# Fitting an antibody to MazF5

How can a binder grip a surface where charged arginines lie among prolines and a tryptophan? Covering nonpolar groups is favorable, but taking water away from a charge is costly. This site on MazF5, a probable endoribonuclease from Mycobacterium tuberculosis, presents both.

Target sequence: MTALPARGEVWWCEMAEIGRRPVVVLSRDAAIPRLRRALVAPCTTTIRGLASEVVLEPGSDPIPRRSAVNLDSVESVSVAVLVNRLGRLADIRMRAICTALEVAVDCSR

Starting antibody Fv: VH: EVQLVESGAEVKKPGSSVKVSCKASGDTFSDYDFSWVRQAPGQGLEWMGGIFPKYGPPNYAQKFQGRVTITADESTSTAYMELSSLRSEDTAVYYCARHGGFEDWDTPLFLSMDVWGQGTTVTVSS VL: QSALTQPASVSGSLGQSVTISCTGSSSDGDRLFFVSWYQQHPGKAPNLMIYDSNRASGVSNRFSGSKSGNTASLTISGLQAEDEADYYCSSYAGGMRWVFGGGTKLTVL

This is the structural model for those sequences.
């Protein structure tokens, strides 16, 4: 029995549209078992410096290479494509990610 | 072309420690993951731990947590594995291995042990 | 922590094909992920043969790897005497950790 992904976790994701890469789980924990889906943001090695990005650092974050969490590319995926857990982000990282998402979706308008 | 040269064979008493070195030549040392894998006589391969020298903290197999210390020295292109509180069942060949290079997330060679050292025989006997 | 299951031995005749299986545990997320195959001749270090479904540099096209569900397979066609060796699978276990299978001795008849 495989544990379901939880908010703030970093997982390897395998699907055609976003390729094979780490993603950060954004969904609230209560939604995941009901929907069997999760909102995720991909980690990319191209770092543009956008306010909608959060840079993760190896050694302090559960990511093997320096990457940006890209909140402009949030999508819903089946939990079945979340295949291997890398770890969980600290709360301070998740707060930064939430701020970046607010930028990406222009919540201040 | 990269080569990994390990330190020489060791004979140790129970309760002591051993430190094996793994010197890399050829490619940039700091951009590759390194793993330590051991093999007891007549047995299979057992992953012990690894390190990415550029970013630090090593990762350990749970079985060895607390007894193994893996470090890297970028200035000498050398990885180290130290195993403490040795027991007779620690008698094995200890391999270092360099993982493949990283290009992007879709190319998984960096998750595989690409180049292997010749192995260091450690014998623990009373 | 969980070992990958391989048959202890397999055999095949010169010129024939053989398949070596590697099965992951279904508990606690011990699913196969980024499976690699290593060949080891007596007294020698292992050599990387297959990573995921790709052949390592210099490896004969007689070697191929595949994965279906929680089972990975190494197939060696056109068996030759030098193929007699021990074969190990490995799986990425998350968090930059790995596990090996117990190994399979291939005998060429």
């Amino acid at each position: 029995m495989t544990a379901l992904p939880a908010r703030g976790e970093v997982w390897w994701c395998e699907m055609a549209e976003i390729g094979r890469r780490p993603v950060v789980v954004l969904s609230r924990d209560a939604a995941i078992p009901r929907l069997r889906r999760a909102l995720v943001a991909p980690c990319t090695t191209t770092i543009r410096g956008l306010a909608s990005e959060v840079v993760l650092e190896p050694g302090s974050d559960p990511i093997p290479r320096r990457s940006a969490v890209n909140l402009d590319s949030v999508e819903s995926v089946s939990v079945a494509v979340l295949v291997n857990r890398l770890g969980r982000l600290a709360d301070i990282r998740m707060r930064a990610i939430c701020t970046a998402l607010e930028v990406a979706v222009d919540c201040s308008r | 072309e990269v080569q990994l040269v390990e330190s020489g064979a060791e004979v140790k008493k129970p309760g002591s420690s051993v430190k094996v070195s793994c010197k890399a030549s050829g490619d940039t040392f700091s951009d590759y993951d390194f793993s330590w894998v051991r093999q007891a006589p007549g047995q299979g391969l057992e992953w012990m731990g690894g390190i990415f020298p550029k970013y630090g903290p090593p990762n350990y197999a749970q079985k060895f947590q607390g007894r193994v210390t893996i470090t890297a020295d970028e200035s000498t292109s050398t990885a180290y594995m130290e195993l403490s509180s040795l027991r007779s069942e620690d008698t094995a060949v200890y391999y270092c291995a360099r993982h493949g290079g990283f290009e992007d997330w879709d190319t998984p060679l960096f998750l595989s042990m690409d180049v292997w050292g010749q192995g260091t025989t450690v014998t623990v006997s009373s | 922590q969980s070992a990958l299951t391989q048959p202890a031995s397999v055999s095949g005749s010169l010129g024939q094909s053989v398949t070596i299986s590697c099965t992951g545990s279904s508990s606690d997320g011990d699913r196969l992920f980024f499976v690699s195959w290593y060949q080891q001749h007596p007294g020698k270090a292992p050599n990387l043969m297959i990573y995921d479904s790709n052949r390592a540099s210099g490896v004969s096209n007689r070697f191929s790897g595949s994965k279906s569900g929680n089972t990975a397979s190494l197939t060696i066609s056109g068996l030759q005497a030098e193929d007699e060796a021990d074969y190990y699978c490995s799986s990425y276990a998350g968090g930059m950790r790995w596990v090996f299978g117990g190994g399979t001795k291939l005998t060429v008849l």

All structures and outcomes here come from computational prediction, and none is measured. Antibody residues carry VH or VL and are numbered sequentially along each chain; unprefixed residues belong to the target. Each step edits the parent sequence, meaning the best design so far.

## Step 1: VH G56S/D106E, VL F33A

Problem: What follows from adding a CDR-H2 serine, lengthening a CDR-H3 acid and removing a CDR-L1 ring?

Solution: Predicted binding is about the same, and the parent sequence stays. VL Ala33 gives up packing against Trp12, Glu14 and Val83, while VH Glu106 keeps the Arg21 salt bridge and adds contact with Gly19 and Arg20, perhaps compensating.

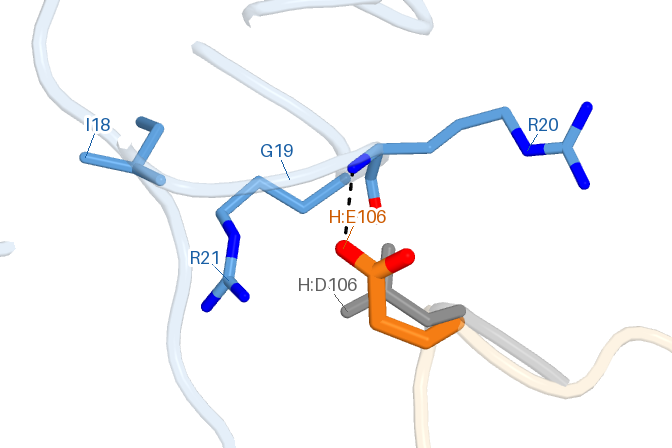
VH D106E is shown near Arg20 and Arg21, with the old side chain gray, the new orange and target residues blue. Each close-up shows one of several predicted models, with close polar atoms joined by dashes; the text goes by what most predictions agree on, which may be fewer bonds.

## Step 2: VH D106E, VL G94A/G95E

Problem: What if that longer acid accompanies replacements for two CDR-L3 glycines?

Solution: This is expected to be a slightly stronger binder, and it becomes the parent sequence. VL Glu95 pairs with Arg85 and rests on Leu86, which glycine only grazed. That may outweigh the hydrogen bonds lost at the other two positions.

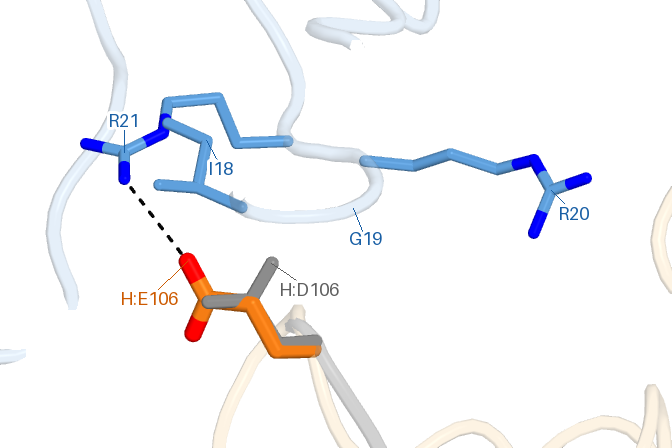
VH D106E appears beside Gly19, Arg20 and Arg21.

## Step 3: VH F52I/P57T

Problem: How does CDR-H2 fare with branched side chains replacing two rings?

Solution: A stronger binder is expected, so both edits carry forward. VH Ile52 largely relinquishes Arg65, and VH Thr57 touches Gly59 as proline did. VL Met96 gains Pro62 and Leu86, so the benefit may be indirect.

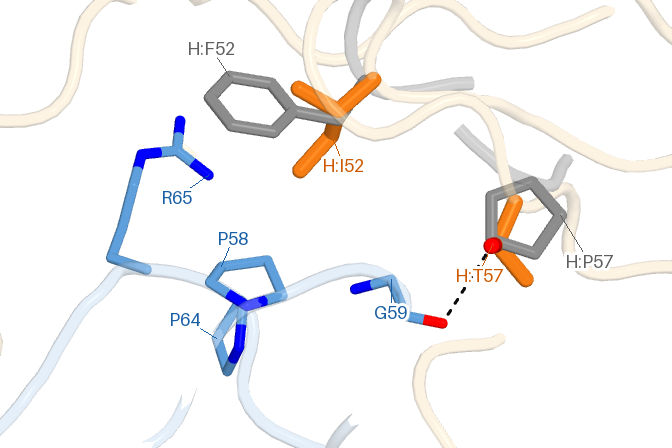
VH F52I/P57T is drawn with Pro58, Gly59, Pro64 and Arg65.

## Step 4: VH G101E/D104S, VL M96N

Problem: What comes of moving an acid within CDR-H3 and making CDR-L3 more polar?

Solution: The variant is expected to bind slightly more strongly, and all three edits stay. VL Asn96 trades methionine's broad nonpolar contact for a hydrogen bond to the Asp61 backbone. Neither VH position steadily touches the target, and the credit cannot be assigned.

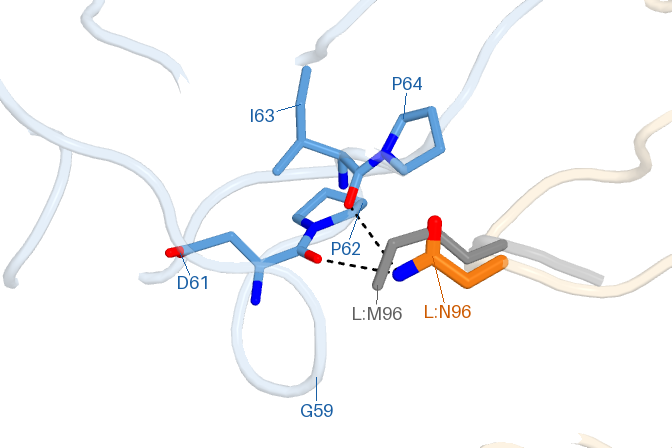
VL M96N is shown near Asp61 and Pro64, with the old binder overlaid on the new pose.

## Step 5: VL D28T/F33M

Problem: Does it matter if CDR-L1 exchanges an acid for threonine and a ring for methionine?

Solution: Expected binding hardly changes, and neither edit is kept. VL Met33 reaches the same partners as phenylalanine, including Trp12 and Val83, suggesting that a flexible nonpolar chain can substitute.

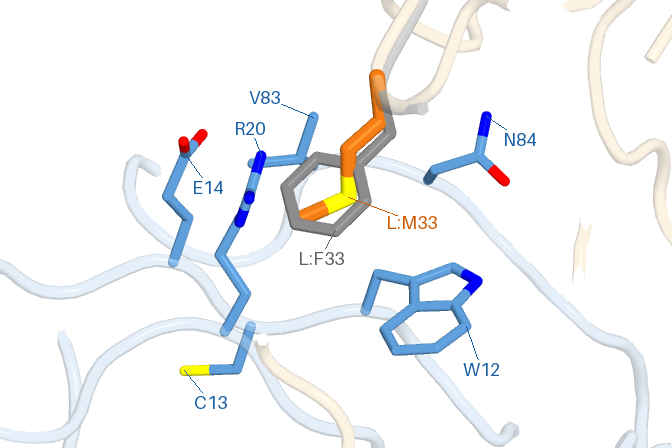
VL F33M sits among Trp12, Arg20, Val83 and Asn84.

## Step 6: VH I52F/T107N

Problem: What happens when phenylalanine returns to CDR-H2 alongside a CDR-H3 asparagine?

Solution: A slightly stronger binder is predicted, giving a new parent sequence. VH Phe52 lies against Arg65, where isoleucine touched Pro58, and VH Asp33 regains its Arg65 salt bridge. A ring and an acid plausibly suit arginine's flat, charged tip, though VH Asn107 could contribute without steady contact.

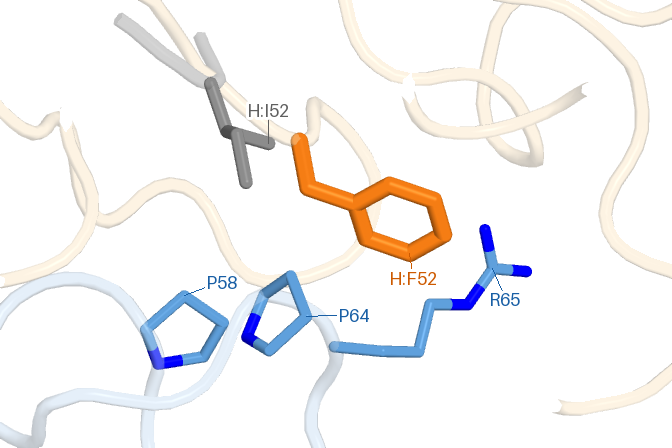
VH I52F appears with Pro58, Pro64 and Arg65.

## Step 7: VL A94F/E95G/R97N

Problem: How does CDR-L3 respond to gaining a ring and shedding two charges?

Solution: This is expected to be a weaker binder and is set aside. VL Gly95 keeps the backbone hydrogen bond to Leu86 but cannot pair with Arg85. That loss may matter, although VL Asp28 picks up the arginine. VL Phe94 touches Leu86, as alanine did.

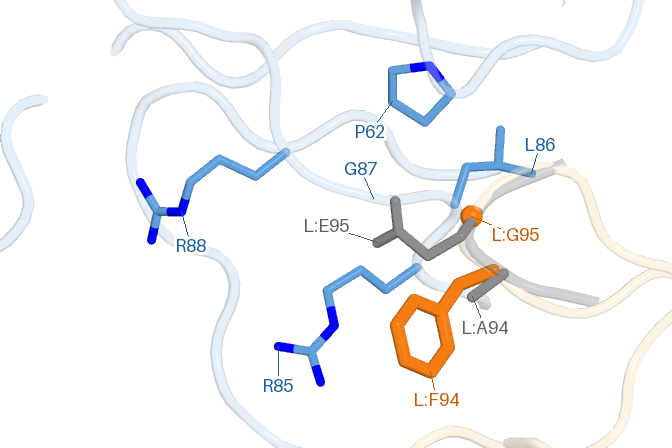
VL A94F/E95G is drawn near Arg85 and Leu86.

## Step 8: VH D31Y/Y55E

Problem: What if CDR-H1 takes a tyrosine and CDR-H2 an acid?

Solution: Predicted binding weakens, so the parent sequence stands. VH Glu55 adds a salt bridge to tyrosine's partner, Arg66, but also approaches the target's Glu57, where repulsion may outweigh the gain. VH Tyr31, like aspartate, only skims Arg65.

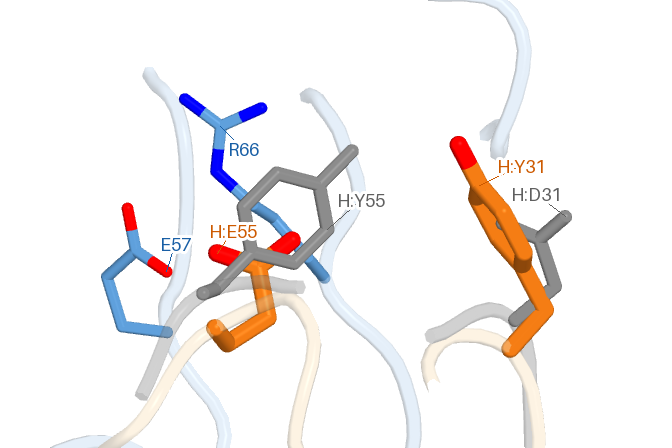
VH D31Y/Y55E is shown with the target's Glu57 and Arg66.

## Step 9: VH T57P/L111M

Problem: What do proline in CDR-H2 and methionine in CDR-H3 bring?

Solution: A weaker binder is expected, and both are dropped. VH Met111 loses leucine's hold on Pro64. VH Pro57 still meets Gly59, so any cost there may come from its constrained backbone.

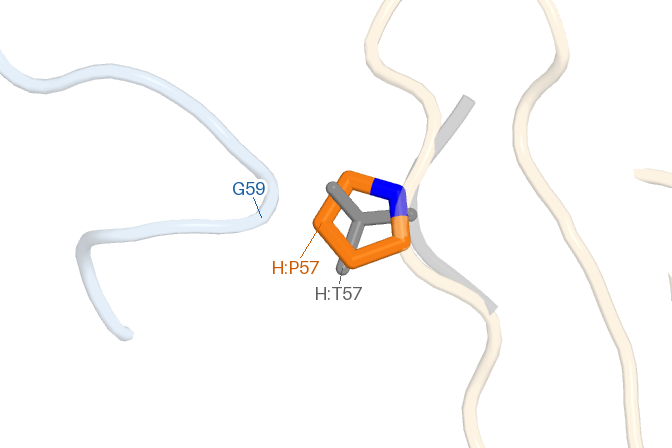
VH T57P appears beside Gly59, with the old binder overlaid on the new pose.

## Step 10: VH D33W/E106W, VL F33D

Problem: Suppose acids in CDR-H1 and CDR-H3 become tryptophans while CDR-L1 gains an acid: what then?

Solution: Predicted binding stays level, and nothing carries forward. VH Trp33 trades the Arg65 salt bridge for Pro58 and Pro64, and VH Trp106 shifts to Ile18. VL Asp33 replaces packing with a Trp12 hydrogen bond and an Arg20 salt bridge. The exchanges seem to balance.

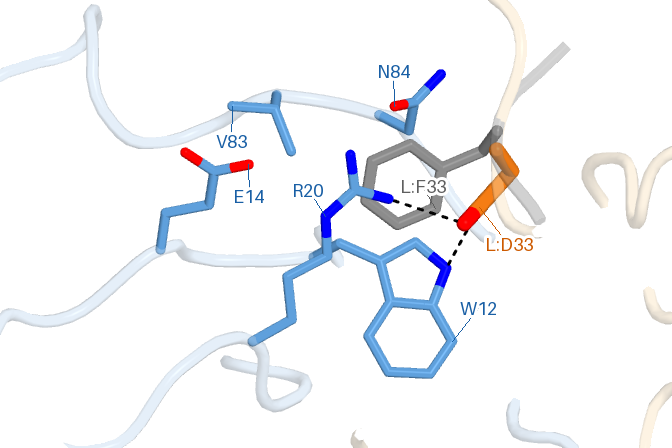
VL F33D is drawn with Trp12, Glu14 and Arg20.

## Step 11: VH F52I/L111F, VL W98Y

Problem: What results from removing a CDR-H2 ring, adding one in CDR-H3 and shrinking one in CDR-L3?

Solution: A comparable binder is expected, leaving the parent sequence in place. VH Ile52 loosens contact with Arg65, which VH Tyr55 takes up, possibly compensating. VH Phe111 meets Trp12 instead of Pro64, and VL Tyr98 has no steady partner.

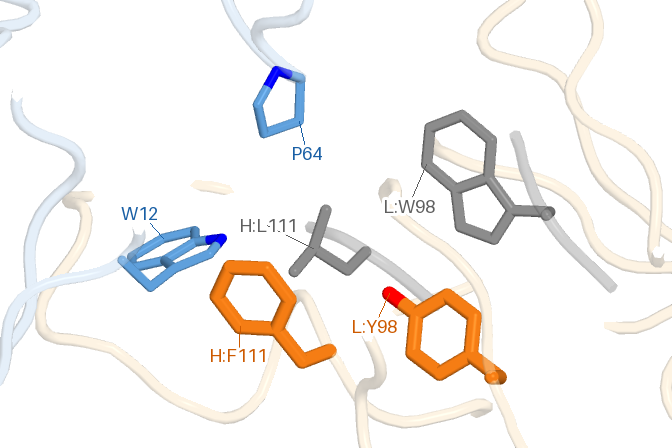
VH L111F and VL W98Y appear with Trp12 and Pro64.

## Step 12: VH T57P, VL F33V

Problem: How does the CDR-H2 proline combine with a CDR-L1 valine?

Solution: The pair is predicted to weaken binding and is discarded. VL Val33 loses Val83, and the salt bridge from VH Asp33 to Arg65 disappears. VH Pro57 again keeps Gly59 yet accompanies a decline, hinting that threonine suits this loop.

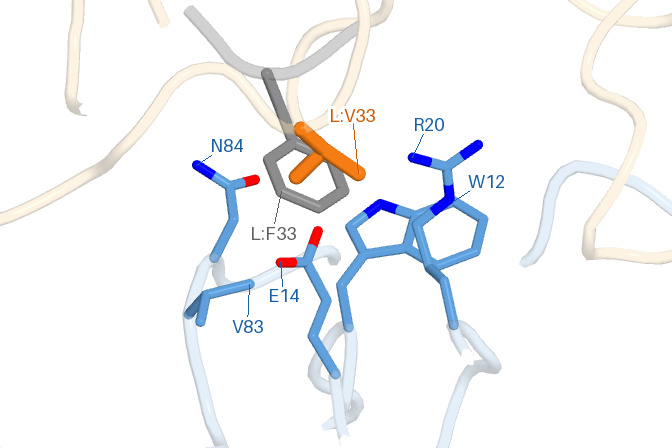
VL F33V sits near Trp12, Arg20 and Val83.

## Step 13: VH D114A, VL F33G/N96G

Problem: What does trimming side chains in CDR-H3, CDR-L1 and CDR-L3 do?

Solution: It is expected to give a weaker binder, which is not kept. VL Gly33 loses the ring's packing, VL Gly96 loses the hydrogen bond to the Pro58 backbone, and the pose shifts. Glycine's flexibility may add to the cost.

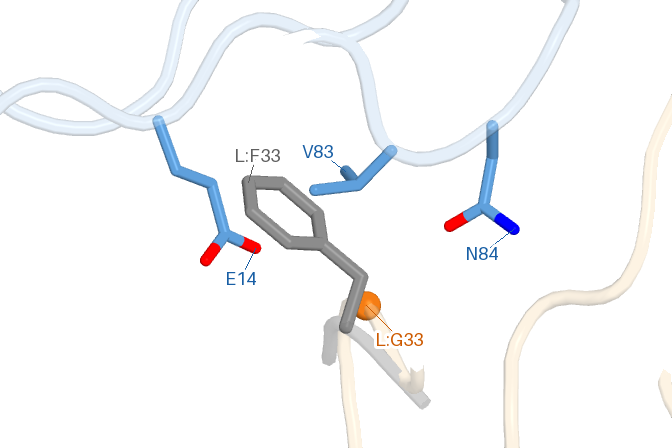
VL F33G is shown with Glu14, Val83 and Asn84, the old binder overlaid on the new pose.

## Step 14: VH W105Y, VL F33V/N96L

Problem: What if CDR-H3's tryptophan becomes tyrosine, with valine and leucine in the VL loops?

Solution: Predicted binding falls, and the parent sequence remains. VH Tyr105 hydrogen-bonds to Arg65 and Ser67 but loses Ile63 and the Cys43 backbone bond. VL Val33 leaves Trp12, while VL Leu96 swaps a hydrogen bond for proline contacts. Any of these could contribute.

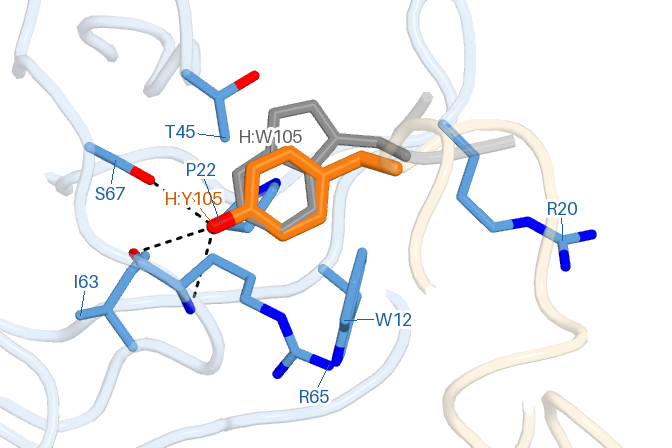
VH W105Y appears among Trp12, Ile63, Arg65 and Ser67.

## Step 15: VH D31H/Y55W, VL F33W

Problem: How do larger rings in CDR-H2 and CDR-L1 fare with a CDR-H1 histidine?

Solution: A weaker binder is expected, so none is adopted. The tryptophans keep the old partners and add hydrogen bonds to Glu57 and Glu14, but VL Phe34 loses Trp12 and Arg20. Added bulk may displace neighbors.

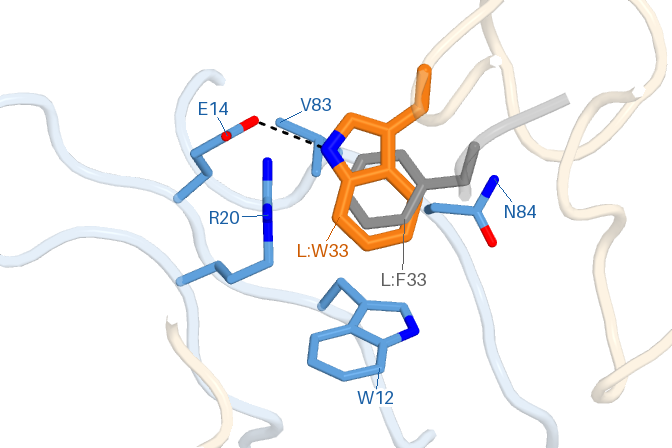
VL F33W is drawn with Trp12, Glu14 and Arg20.

## Step 16: VH W105F, VL F33V

Problem: What about phenylalanine for the CDR-H3 tryptophan, again with the CDR-L1 valine?

Solution: This is expected to be a slightly weaker binder and is passed over. VH Phe105 cannot hydrogen-bond to Cys43 but preserves most of tryptophan's packing, which may limit the cost. VL Val33 loses Asn84.

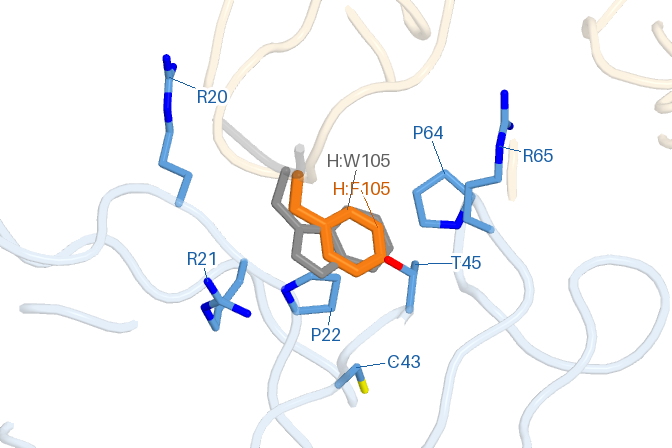
VH W105F sits beside Arg21, Pro22, Cys43 and Pro64.

## Step 17: VH E106D, VL F33G/E95G

Problem: What follows from a shorter CDR-H3 acid and glycines in CDR-L1 and CDR-L3?

Solution: Weaker binding is predicted, and the edits are dropped. VH Asp106 retains glutamate's contacts, so suspicion falls on the glycines, which give up Trp12 packing and the salt bridge from VL Glu95 to Arg85.

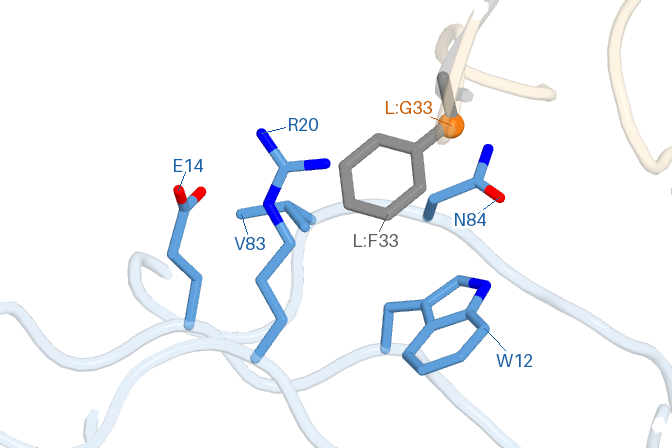
VL F33G appears with Trp12, Arg20 and Asn84.

## Step 18: VL D28L/N96K

Problem: How do a CDR-L1 leucine and a CDR-L3 lysine affect matters?

Solution: The expected result is a weaker binder, so the parent sequence holds. VL Lys96 loses the Pro58 backbone bond, and VL Leu28 merely brushes the target's N-terminus, as aspartate did. A more positive charge may also suit this arginine-rich site poorly.

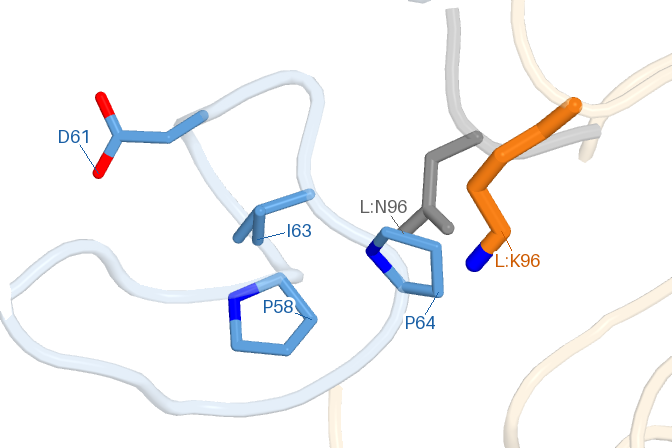
VL N96K is shown near Pro58, Asp61 and Pro64.

## Step 19: VH W105D, VL F33H

Problem: What happens with aspartate for the CDR-H3 tryptophan and histidine in CDR-L1?

Solution: A far weaker binder is expected, and it is rejected. The complex cannot be placed reliably, so new contacts offer no explanation. Plausibly, a small charged group cannot replace the large ring packed among Trp12, Pro22 and Pro64.

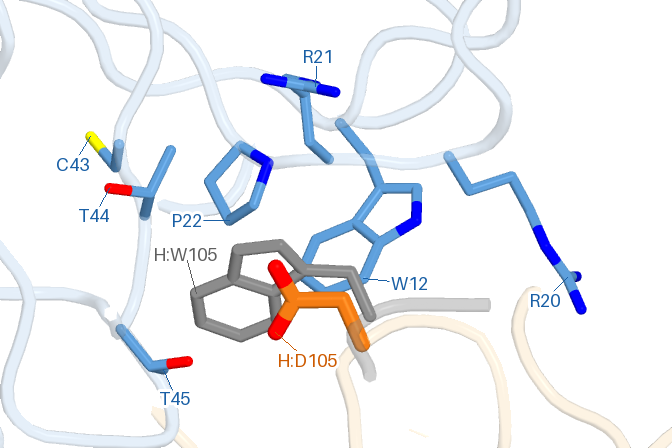
VH W105D is drawn with Trp12, Arg21, Pro22 and Cys43.

## What this target wants

The best design comes from step 6 and is expected to be a far stronger binder than the start. It carries VH P57T/G101E/D104S/D106E/T107N and VL G94A/G95E/M96N.

Final sequence: VH: EVQLVESGAEVKKPGSSVKVSCKASGDTFSDYDFSWVRQAPGQGLEWMGGIFPKYGTPNYAQKFQGRVTITADESTSTAYMELSSLRSEDTAVYYCARHGEFESWENPLFLSMDVWGQGTTVTVSS VL: QSALTQPASVSGSLGQSVTISCTGSSSDGDRLFFVSWYQQHPGKAPNLMIYDSNRASGVSNRFSGSKSGNTASLTISGLQAEDEADYYCSSYAAENRWVFGGGTKLTVL

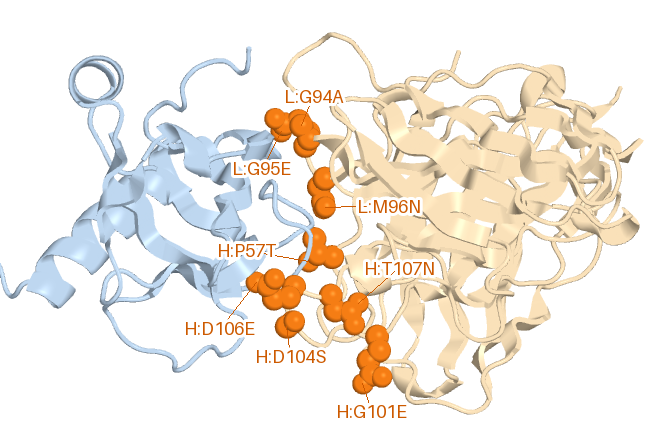
The final complex shows the target in pale blue and the binder in pale orange, with side chains that differ from the start as orange spheres.

Because edits always come in groups, single-position preferences remain inferences. The predictions favor a large aromatic at VH 105, preferably tryptophan, which packs broadly and hydrogen-bonds to the Cys43 backbone. Around it, they favor acids and rings facing arginines: VL Glu95 at Arg85, VL Asp52 and VL Phe34 at Arg20, and the more replaceable VH Asp33 and VH Phe52 at Arg65. Small polar side chains suit VH 57 and VL 96, where threonine and asparagine meet the loop around Pro58. VL Phe33 covers Trp12 and Val83, though methionine, alanine and aspartate are tolerated in some combinations.

The predictions disfavor designs with aspartate at VH 105, proline at VH 57, an acid at VH 55 beside the target's Glu57, or glycine at VL 33, 95 or 96.